Q: A cysteine sits amid the helical binding site on CnrH, an RNA polymerase sigma factor from Alphaproteobacteria.

The target sequence is MVETEAMGCERSDSALVAAAKDGDRAAFAQLLERHYGRIHRIAWRSIGSPEDAEDIAQDICCALVTKLVGFRGDAKFTTWLTGVALNACRDHLRRRQSQNRLMQGAANLAALTPGPDGRDLYRRSWIASDLAALDDTLRETVILVAGEEMSHAEAAEVLGVAESTVSWRMHQARRKLKEERSDEDGS

The starting minibinder is MSDDELDSLVEFFADIIFAPLNKHFGKDSPESKERSKKRMKRLLKKELKDFFGDKDDDDEDDD

Here is the predicted structure of the unmutated complex.
Amino acid sequence: MVETEAMGCERSDSALVAAAKDGDRAAFAQLLERHYGRIHRIAWRSIGSPEDAEDIAQDICCALVTKLVGFRGDAKFTTWLTGVALNACRDHLRRRQSQNRLMQGAANLAALTPGPDGRDLYRRSWIASDLAALDDTLRETVILVAGEEMSHAEAAEVLGVAESTVSWRMHQARRKLKEERSDEDGS
Amino acid sequence: MSDDELDSLVEFFADIIFAPLNKHFGKDSPESKERSKKRMKRLLKKELKDFFGDKDDDDEDDD
């Protein structure tokens, strides 16, 4: 029955990755279709520019062609993919830093105030200028846990740290964000 | 790997990657799509050359 092939969207990432590593080009295409939304979302939230996010998503997809072949399967595909995406975003941010990104930091972080999907859930915790006060490590942790709704264990796998480190970083990020808004409510 | 095989791989991966990109962004003009495809093929050619280890790092392109 051809319906078995149509159920590819229900196959695990592990099965698609194994097939793609063996040269199954259709499995690679299915992985891209399945995970493209995640790639784009991570890029948009990390970069803060819709135009740049499109270029970064393209860069990530191109890099996957060779990086997937070297993926050893020791981790979940989504954990590994998110790491690849974050690395590409870091490269882009460093290039913009050379072009005086610091003067534009607040404007870039405004795009972490998202479009129609889910952004109200996070508005209280992060306003664009507040996120600019976070160092890269805290910011990435917030994007993974709050933005991508990862558990602390999943974020720990992506970041290569202990789960308790993720919890500590989220606590630190909340303290910095509260400090920015401030204690004006001081109550 | 021959240049023809490399070009075939580049074309194949470019088609696979371009389709979901085009659907997802949705607003590409013909000019933007053409620029995006060219950029993508350039990136893919670099990635695949590096992966296969053709040892073309000595900047002979300067000629």

How do they meet?

A: Two binder helices lie against the target, both touching that cysteine, Cys62. Helix 1 is mostly hydrophobic at the interface, while helix 2 mixes hydrophobic and polar contacts. Every structure and binding effect here comes from computation, with nothing measured.

Q: What does L48N do in helix 2?

A: Predicted affinity falls sharply. Binder Leu48 rests against target Val65, and with asparagine there the binder cannot be placed reliably. A polar amide probably suits this hydrophobic spot poorly.

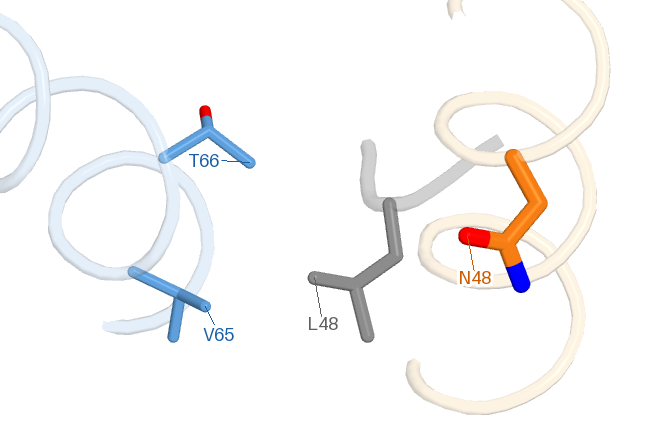
L48N, laid onto the earlier pose, with the old side chain gray, the new one orange, and target Val65 and Thr66 blue. Here and below, any dashes link polar atoms that lie close in one sampled model; a bond that most other predictions lack is treated as absent in the text.

Q: What about F25N/L44I, one mutation in each helix?

A: This mutant comes out behind in the prediction. Binder Phe25 lies against target His40 and Glu54, whereas Asn25 hydrogen-bonds to Glu54 and leaves His40. Binder Ile44 keeps target Cys62 but loses Val65, and binder Lys27 loses its salt bridge to target Glu54. Reduced packing at either mutated position could be responsible.

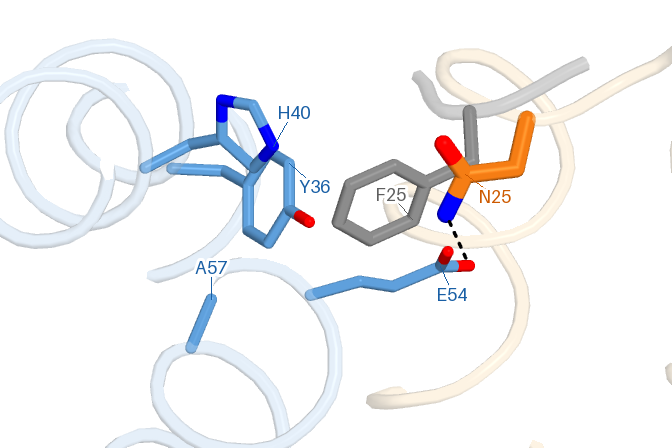
F25N beside target Tyr36, His40, Glu54 and Ala57.

Q: And E47R, a charge reversal in helix 2?

A: Predicted affinity is about unchanged. The binder trades glutamate's hydrogen bond to target Thr66 for arginine's packing against Cys62 and Ala63. Elsewhere, binder Arg39 gains a salt bridge to target Asp55 while binder Lys27 loses its own, so the effects may cancel. The starting design stays the incumbent.

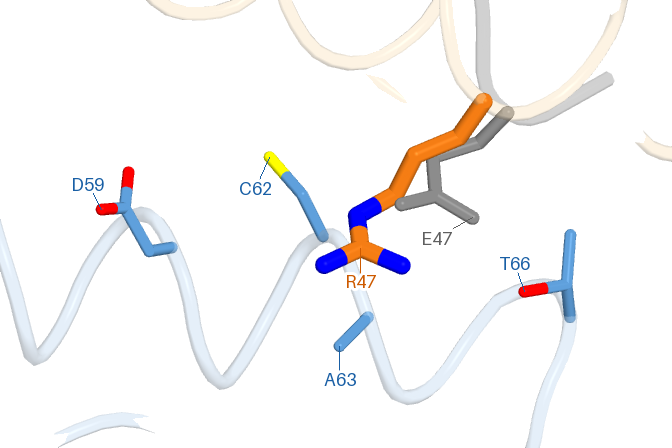
E47R with target Asp59, Cys62, Ala63 and Thr66.

Q: How does M40L fare, also in helix 2?

A: It comes out ahead in the prediction and becomes the incumbent. Binder Met40 touches target Gln58 and Cys62, and Leu40 keeps only Gln58. In helix 1, Ile17 leaves target Cys62, but Leu21 reaches target Ala57 and Phe25 reaches target Ala53 and Ala57. The less flexible leucine may help the neighboring helix settle.

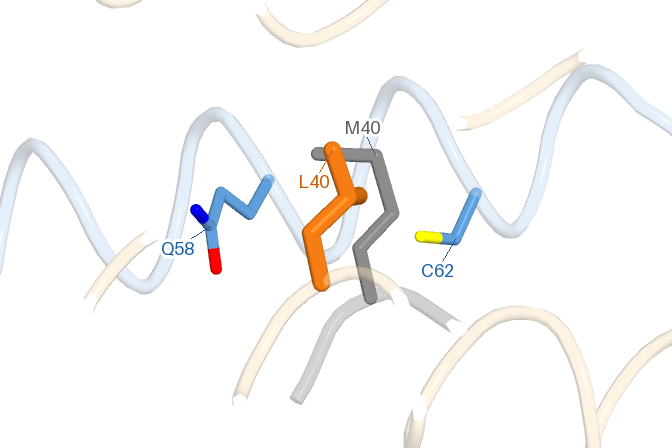
M40L next to target Gln58 and Cys62.

Q: What happens with L21F/E47D/L48F, across both helices?

A: Predicted affinity falls a long way. In the incumbent, Leu21 sits among target Tyr36, Ala57 and Gln58, Glu47 hydrogen-bonds to target Thr66, and Leu48 grazes target Val65 and Thr66. The mutant has no trustworthy modelled arrangement. Bulky rings might crowd the interface, or the shorter acid might fall short, but no single cause can be assigned.

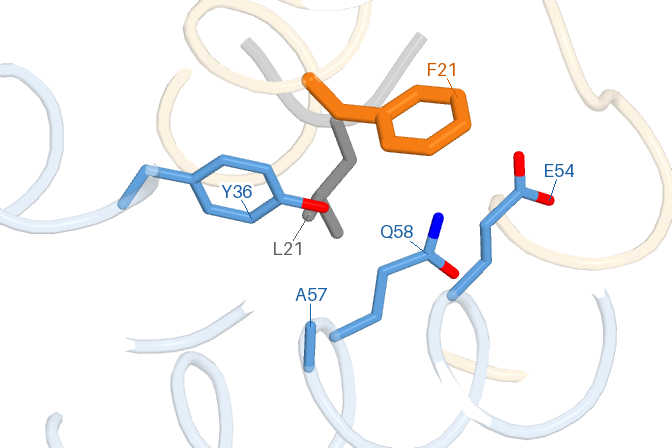
L21F among target Tyr36, Glu54, Ala57 and Gln58.

Q: And F25M in helix 1?

A: It draws level in the prediction and is not kept. The binder's ring covers target His40, Ala53, Glu54 and Ala57, while methionine only brushes Glu54. Binder Leu21 also loses target Ala57. The contacts do not explain why this costs so little.

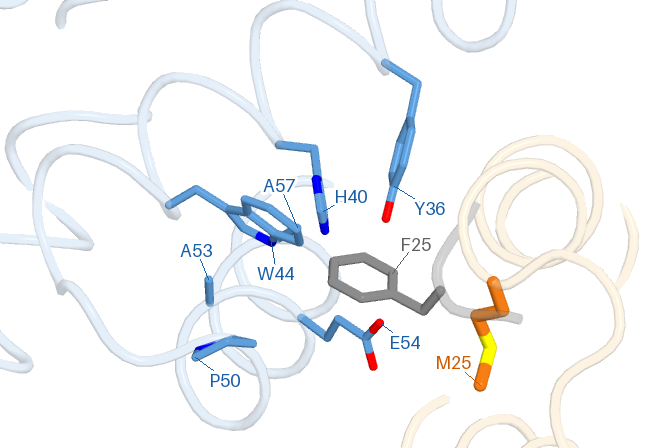
F25M with nearby target residues including Tyr36, His40, Ala53, Glu54 and Ala57.

Q: What does I16V do in the same helix?

A: Predicted affinity holds roughly steady, and the incumbent stands. Both binder side chains lie against target Phe28 and Ala29, so isoleucine's extra carbon seems dispensable.

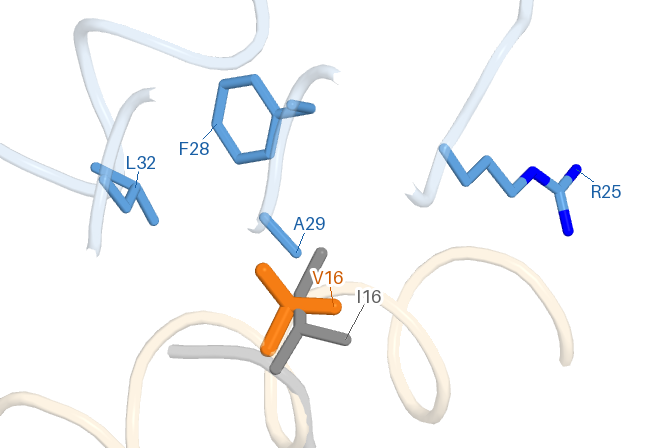
I16V facing target Arg25, Phe28, Ala29 and Leu32.

Q: How about F13Y/R39E/L40V, spanning both helices?

A: The mutant falls behind in the prediction. Binder Tyr13 retains target Phe28 and Val65, and binder Val40 retains target Gln58. Binder Arg39, however, forms salt bridges with target Asp55 and Asp59 and a hydrogen bond with Gln58, whereas Glu39 merely skims Gln58. Binder Ser36 loses its hydrogen bonds to that glutamine too. An acid facing acids is a plausible cause, though it is not tested alone.

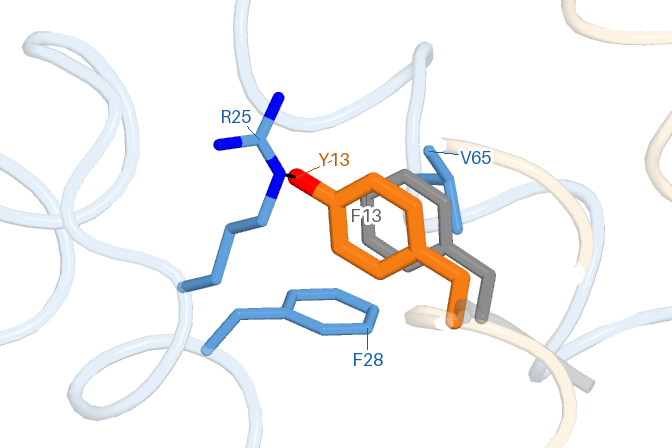
F13Y beside target Arg25, Phe28 and Val65.

Q: What comes of F12E/F18N, both in helix 1?

A: Predicted affinity rises, and both mutations carry forward. Like the phenylalanine before it, binder Glu12 lies along target Arg25, but it adds a salt bridge. Binder Phe13 and Ile16 now touch that arginine as well. Binder Phe18 has no lasting contact, and Asn18 only just reaches target Gln58. The charge pair is the likelier contributor, although the two effects cannot be separated.

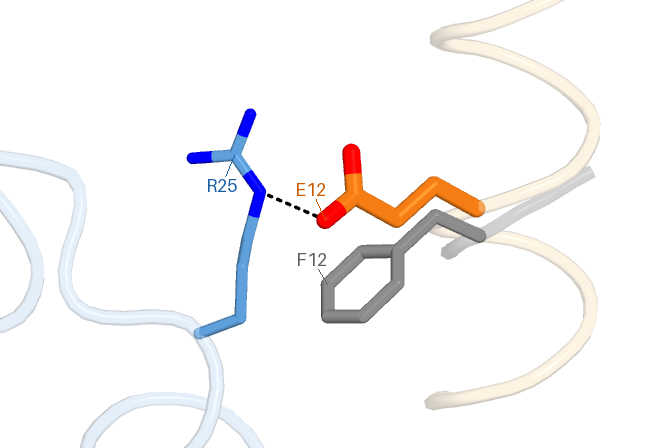
F12E alongside target Arg25.

Q: And S36V in helix 2?

A: It comes out behind the incumbent in the prediction. Binder Ser36 hydrogen-bonds to target Glu54 and Gln58, while valine, lacking a hydroxyl, meets Cys62 instead. Among other shifts, binder Ile17 leaves target Leu32, and binder Arg39 loses its bond to the backbone of target Asp55. In this setting, the new packing apparently fails to repay the losses.

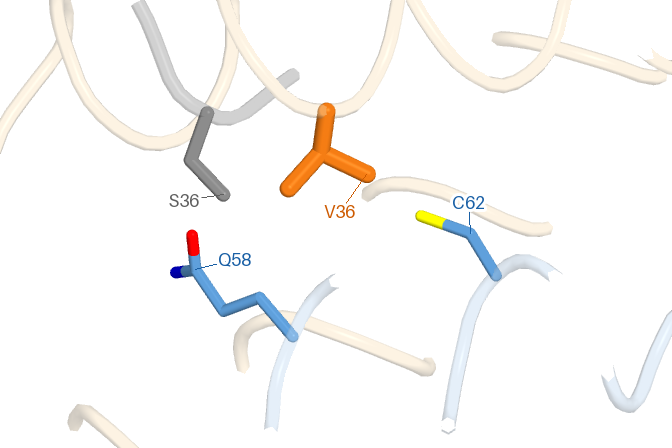
S36V near target Gln58 and Cys62, with the old binder laid onto the new pose.

Q: What about F13Y/E47R/D62A, covering both helices and the tail?

A: The prediction is about even, so none is adopted. Binder Tyr13 keeps target Arg25, Phe28 and Val65. Binder Arg47 preserves glutamate's contact with target Cys62 and hydrogen bond to Thr66, and adds Ala63. The tail position makes no steady contact either way. Largely preserved contacts fit the result.

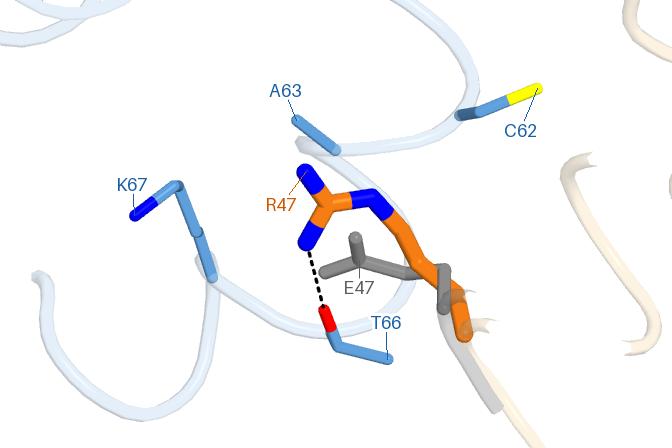
E47R beside target Cys62, Ala63, Thr66 and Lys67.

Q: How does R39Y/E47V/L48I do, all in helix 2?

A: Predicted affinity falls. Binder Tyr39 gives up arginine's whole network with target Asp55, Gln58 and Asp59. Binder Val47 touches target Thr66 without the hydrogen bond, while binder Ile48 sits more fully against target Val65. Lost polar bonds probably outweigh that packing, but the blame cannot be divided among the mutations.

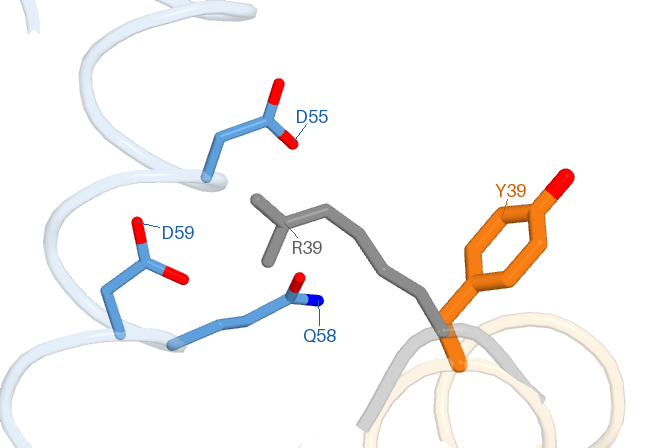
R39Y with target Asp55, Gln58 and Asp59.

Q: And F51L, near the end of helix 2?

A: This one trails the incumbent in the prediction. Binder Phe51 spans target Thr66 and Val69, and leucine reaches only Thr66. Both side chains are hydrophobic, which suggests that the ring's reach matters.

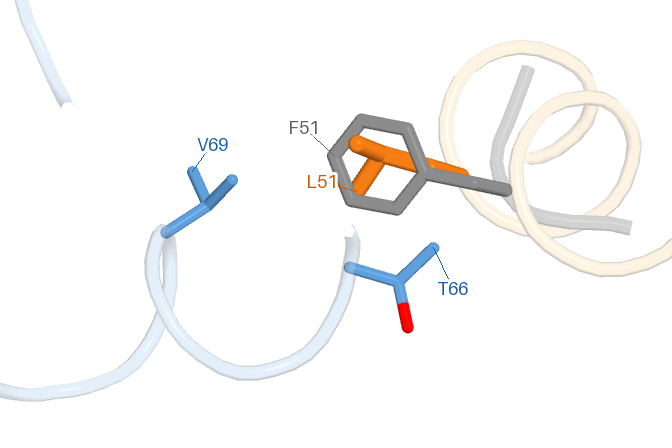
F51L against target Thr66 and Val69.

Q: What does pairing the two helix mutations F13Y/S36V give?

A: A fall in predicted affinity. Binder Tyr13 has the same target neighbors as phenylalanine, while binder Val36 replaces hydrogen bonds to target Glu54 and Gln58 with simple packing against Gln58. Binder Ile17 again leaves target Leu32. This resembles S36V alone, though tyrosine may contribute.

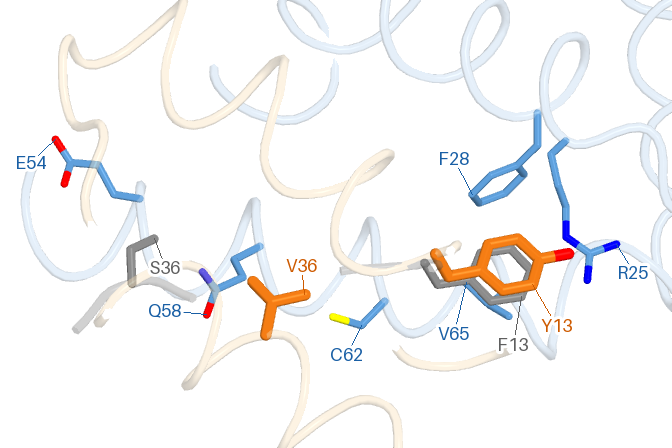
F13Y/S36V with target Arg25, Phe28, Glu54, Gln58, Cys62 and Val65.

Q: How about F13D/A19G/F51I, across both helices?

A: It comes out far behind in the prediction. Binder Asp13 forms a salt bridge with target Arg25 but abandons Phe28 and Val65, and binder Ile51 misses target Val69. Binder position 19 has no stable contact before or after, though glycine can loosen a helix. A new charge pair seemingly cannot offset these combined losses.

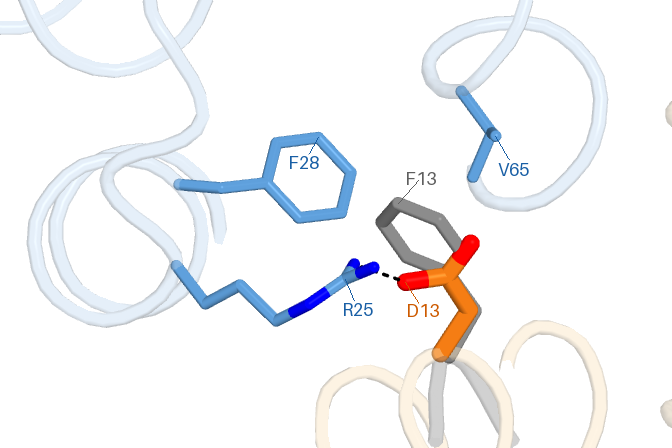
F13D near target Arg25, Phe28 and Val65.

Q: What happens with P20V/S36V/E47R, again in both helices?

A: Predicted affinity rises, making this mutant the incumbent. In helix 1, Pro20 hardly reaches target Glu33, whereas Val20 nestles against target Leu32, Glu33 and Tyr36. Binder Val36 loses serine's hydrogen bonds and just grazes target Gln58, and binder Arg47 lies on target Cys62 and Ala63 without the bond to Thr66. On earlier incumbents, S36V alone is unfavorable and E47R neutral. That points toward P20V, which adds packing and removes a proline that may strain the helix, but no mutant isolates it.

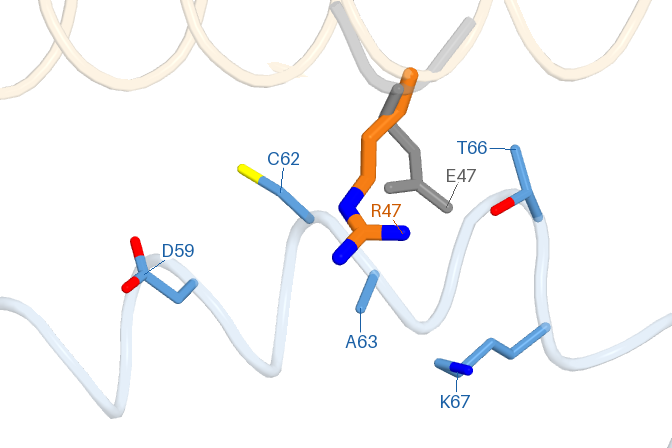
E47R among target Asp59, Cys62, Ala63, Thr66 and Lys67.

Q: And F13Y by itself in helix 1?

A: It comes out behind in the prediction. The binder's ring still meets target Arg25, Phe28 and Val65, but the pose shifts. Binder Leu40 leaves target Gln58, and binder Leu44 leaves target Cys62 and Val65, although other contacts form with Gln58 and Cys62. The added hydroxyl may disturb the seating. Since F13Y/E47R/D62A draws level, that cost seems to depend on context.

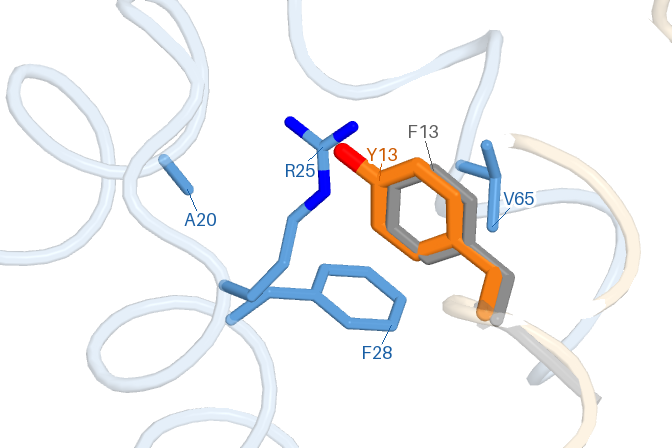
F13Y with target Ala20, Arg25, Phe28 and Val65.

Q: What about D3E/I16T/H24F, all in helix 1?

A: Predicted affinity scarcely moves, and the incumbent stays. Binder position 3 has no steady contact with either acid in place. Binder Thr16 keeps target Ala29 but loses Arg25 and Phe28, and binder Phe24 leans on target Tyr36 as histidine does. The mutations may each be mild or may offset one another.

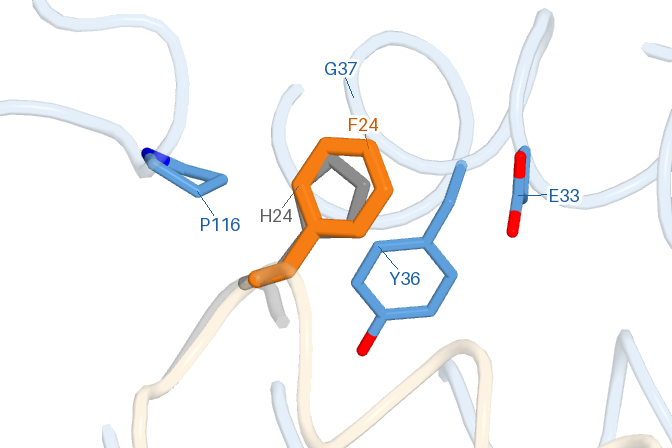
H24F near target Glu33, Tyr36, Gly37 and Pro116.

Q: Which design is best overall?

A: The one carrying F12E/F18N/P20V/S36V/M40L/E47R, which comes out far ahead of the start in the prediction and has a confidently modelled interface.

Its sequence is MSDDELDSLVEEFADIINAVLNKHFGKDSPESKERVKKRLKRLLKKRLKDFFGDKDDDDEDDD

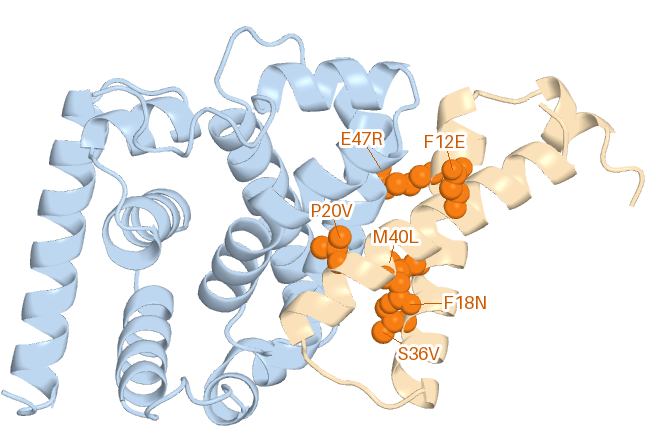
The whole complex, with the target pale blue, the binder pale orange, and side chains that differ from the start as orange spheres.

Q: What does this target want from a binder?

A: The predictions favor a hydrophobic face with well-matched charges beside it. In helix 1, that means Phe13 against target Phe28 and Val65, Ile17 against target Cys61 and Cys62, and Val20 and Leu21 around target Tyr36. In helix 2, they favor leucine over methionine at position 40, leucines at 43 and 44 over target Cys62, a nonpolar residue such as leucine at 48, and Phe51 reaching target Val69. The favored charges are binder Glu12 opposite target Arg25, and binder Arg39 opposite target Asp55 and Asp59, though both rest on combined mutations.

The binder appears to tolerate valine at 16, phenylalanine at 24, methionine at 25, and either glutamate or arginine at 47. The predictions argue against asparagine at 48, a smaller side chain at 51, tyrosine or an acid at 13, replacing Arg39, and giving up Ser36's hydrogen bonds without a compensating change elsewhere.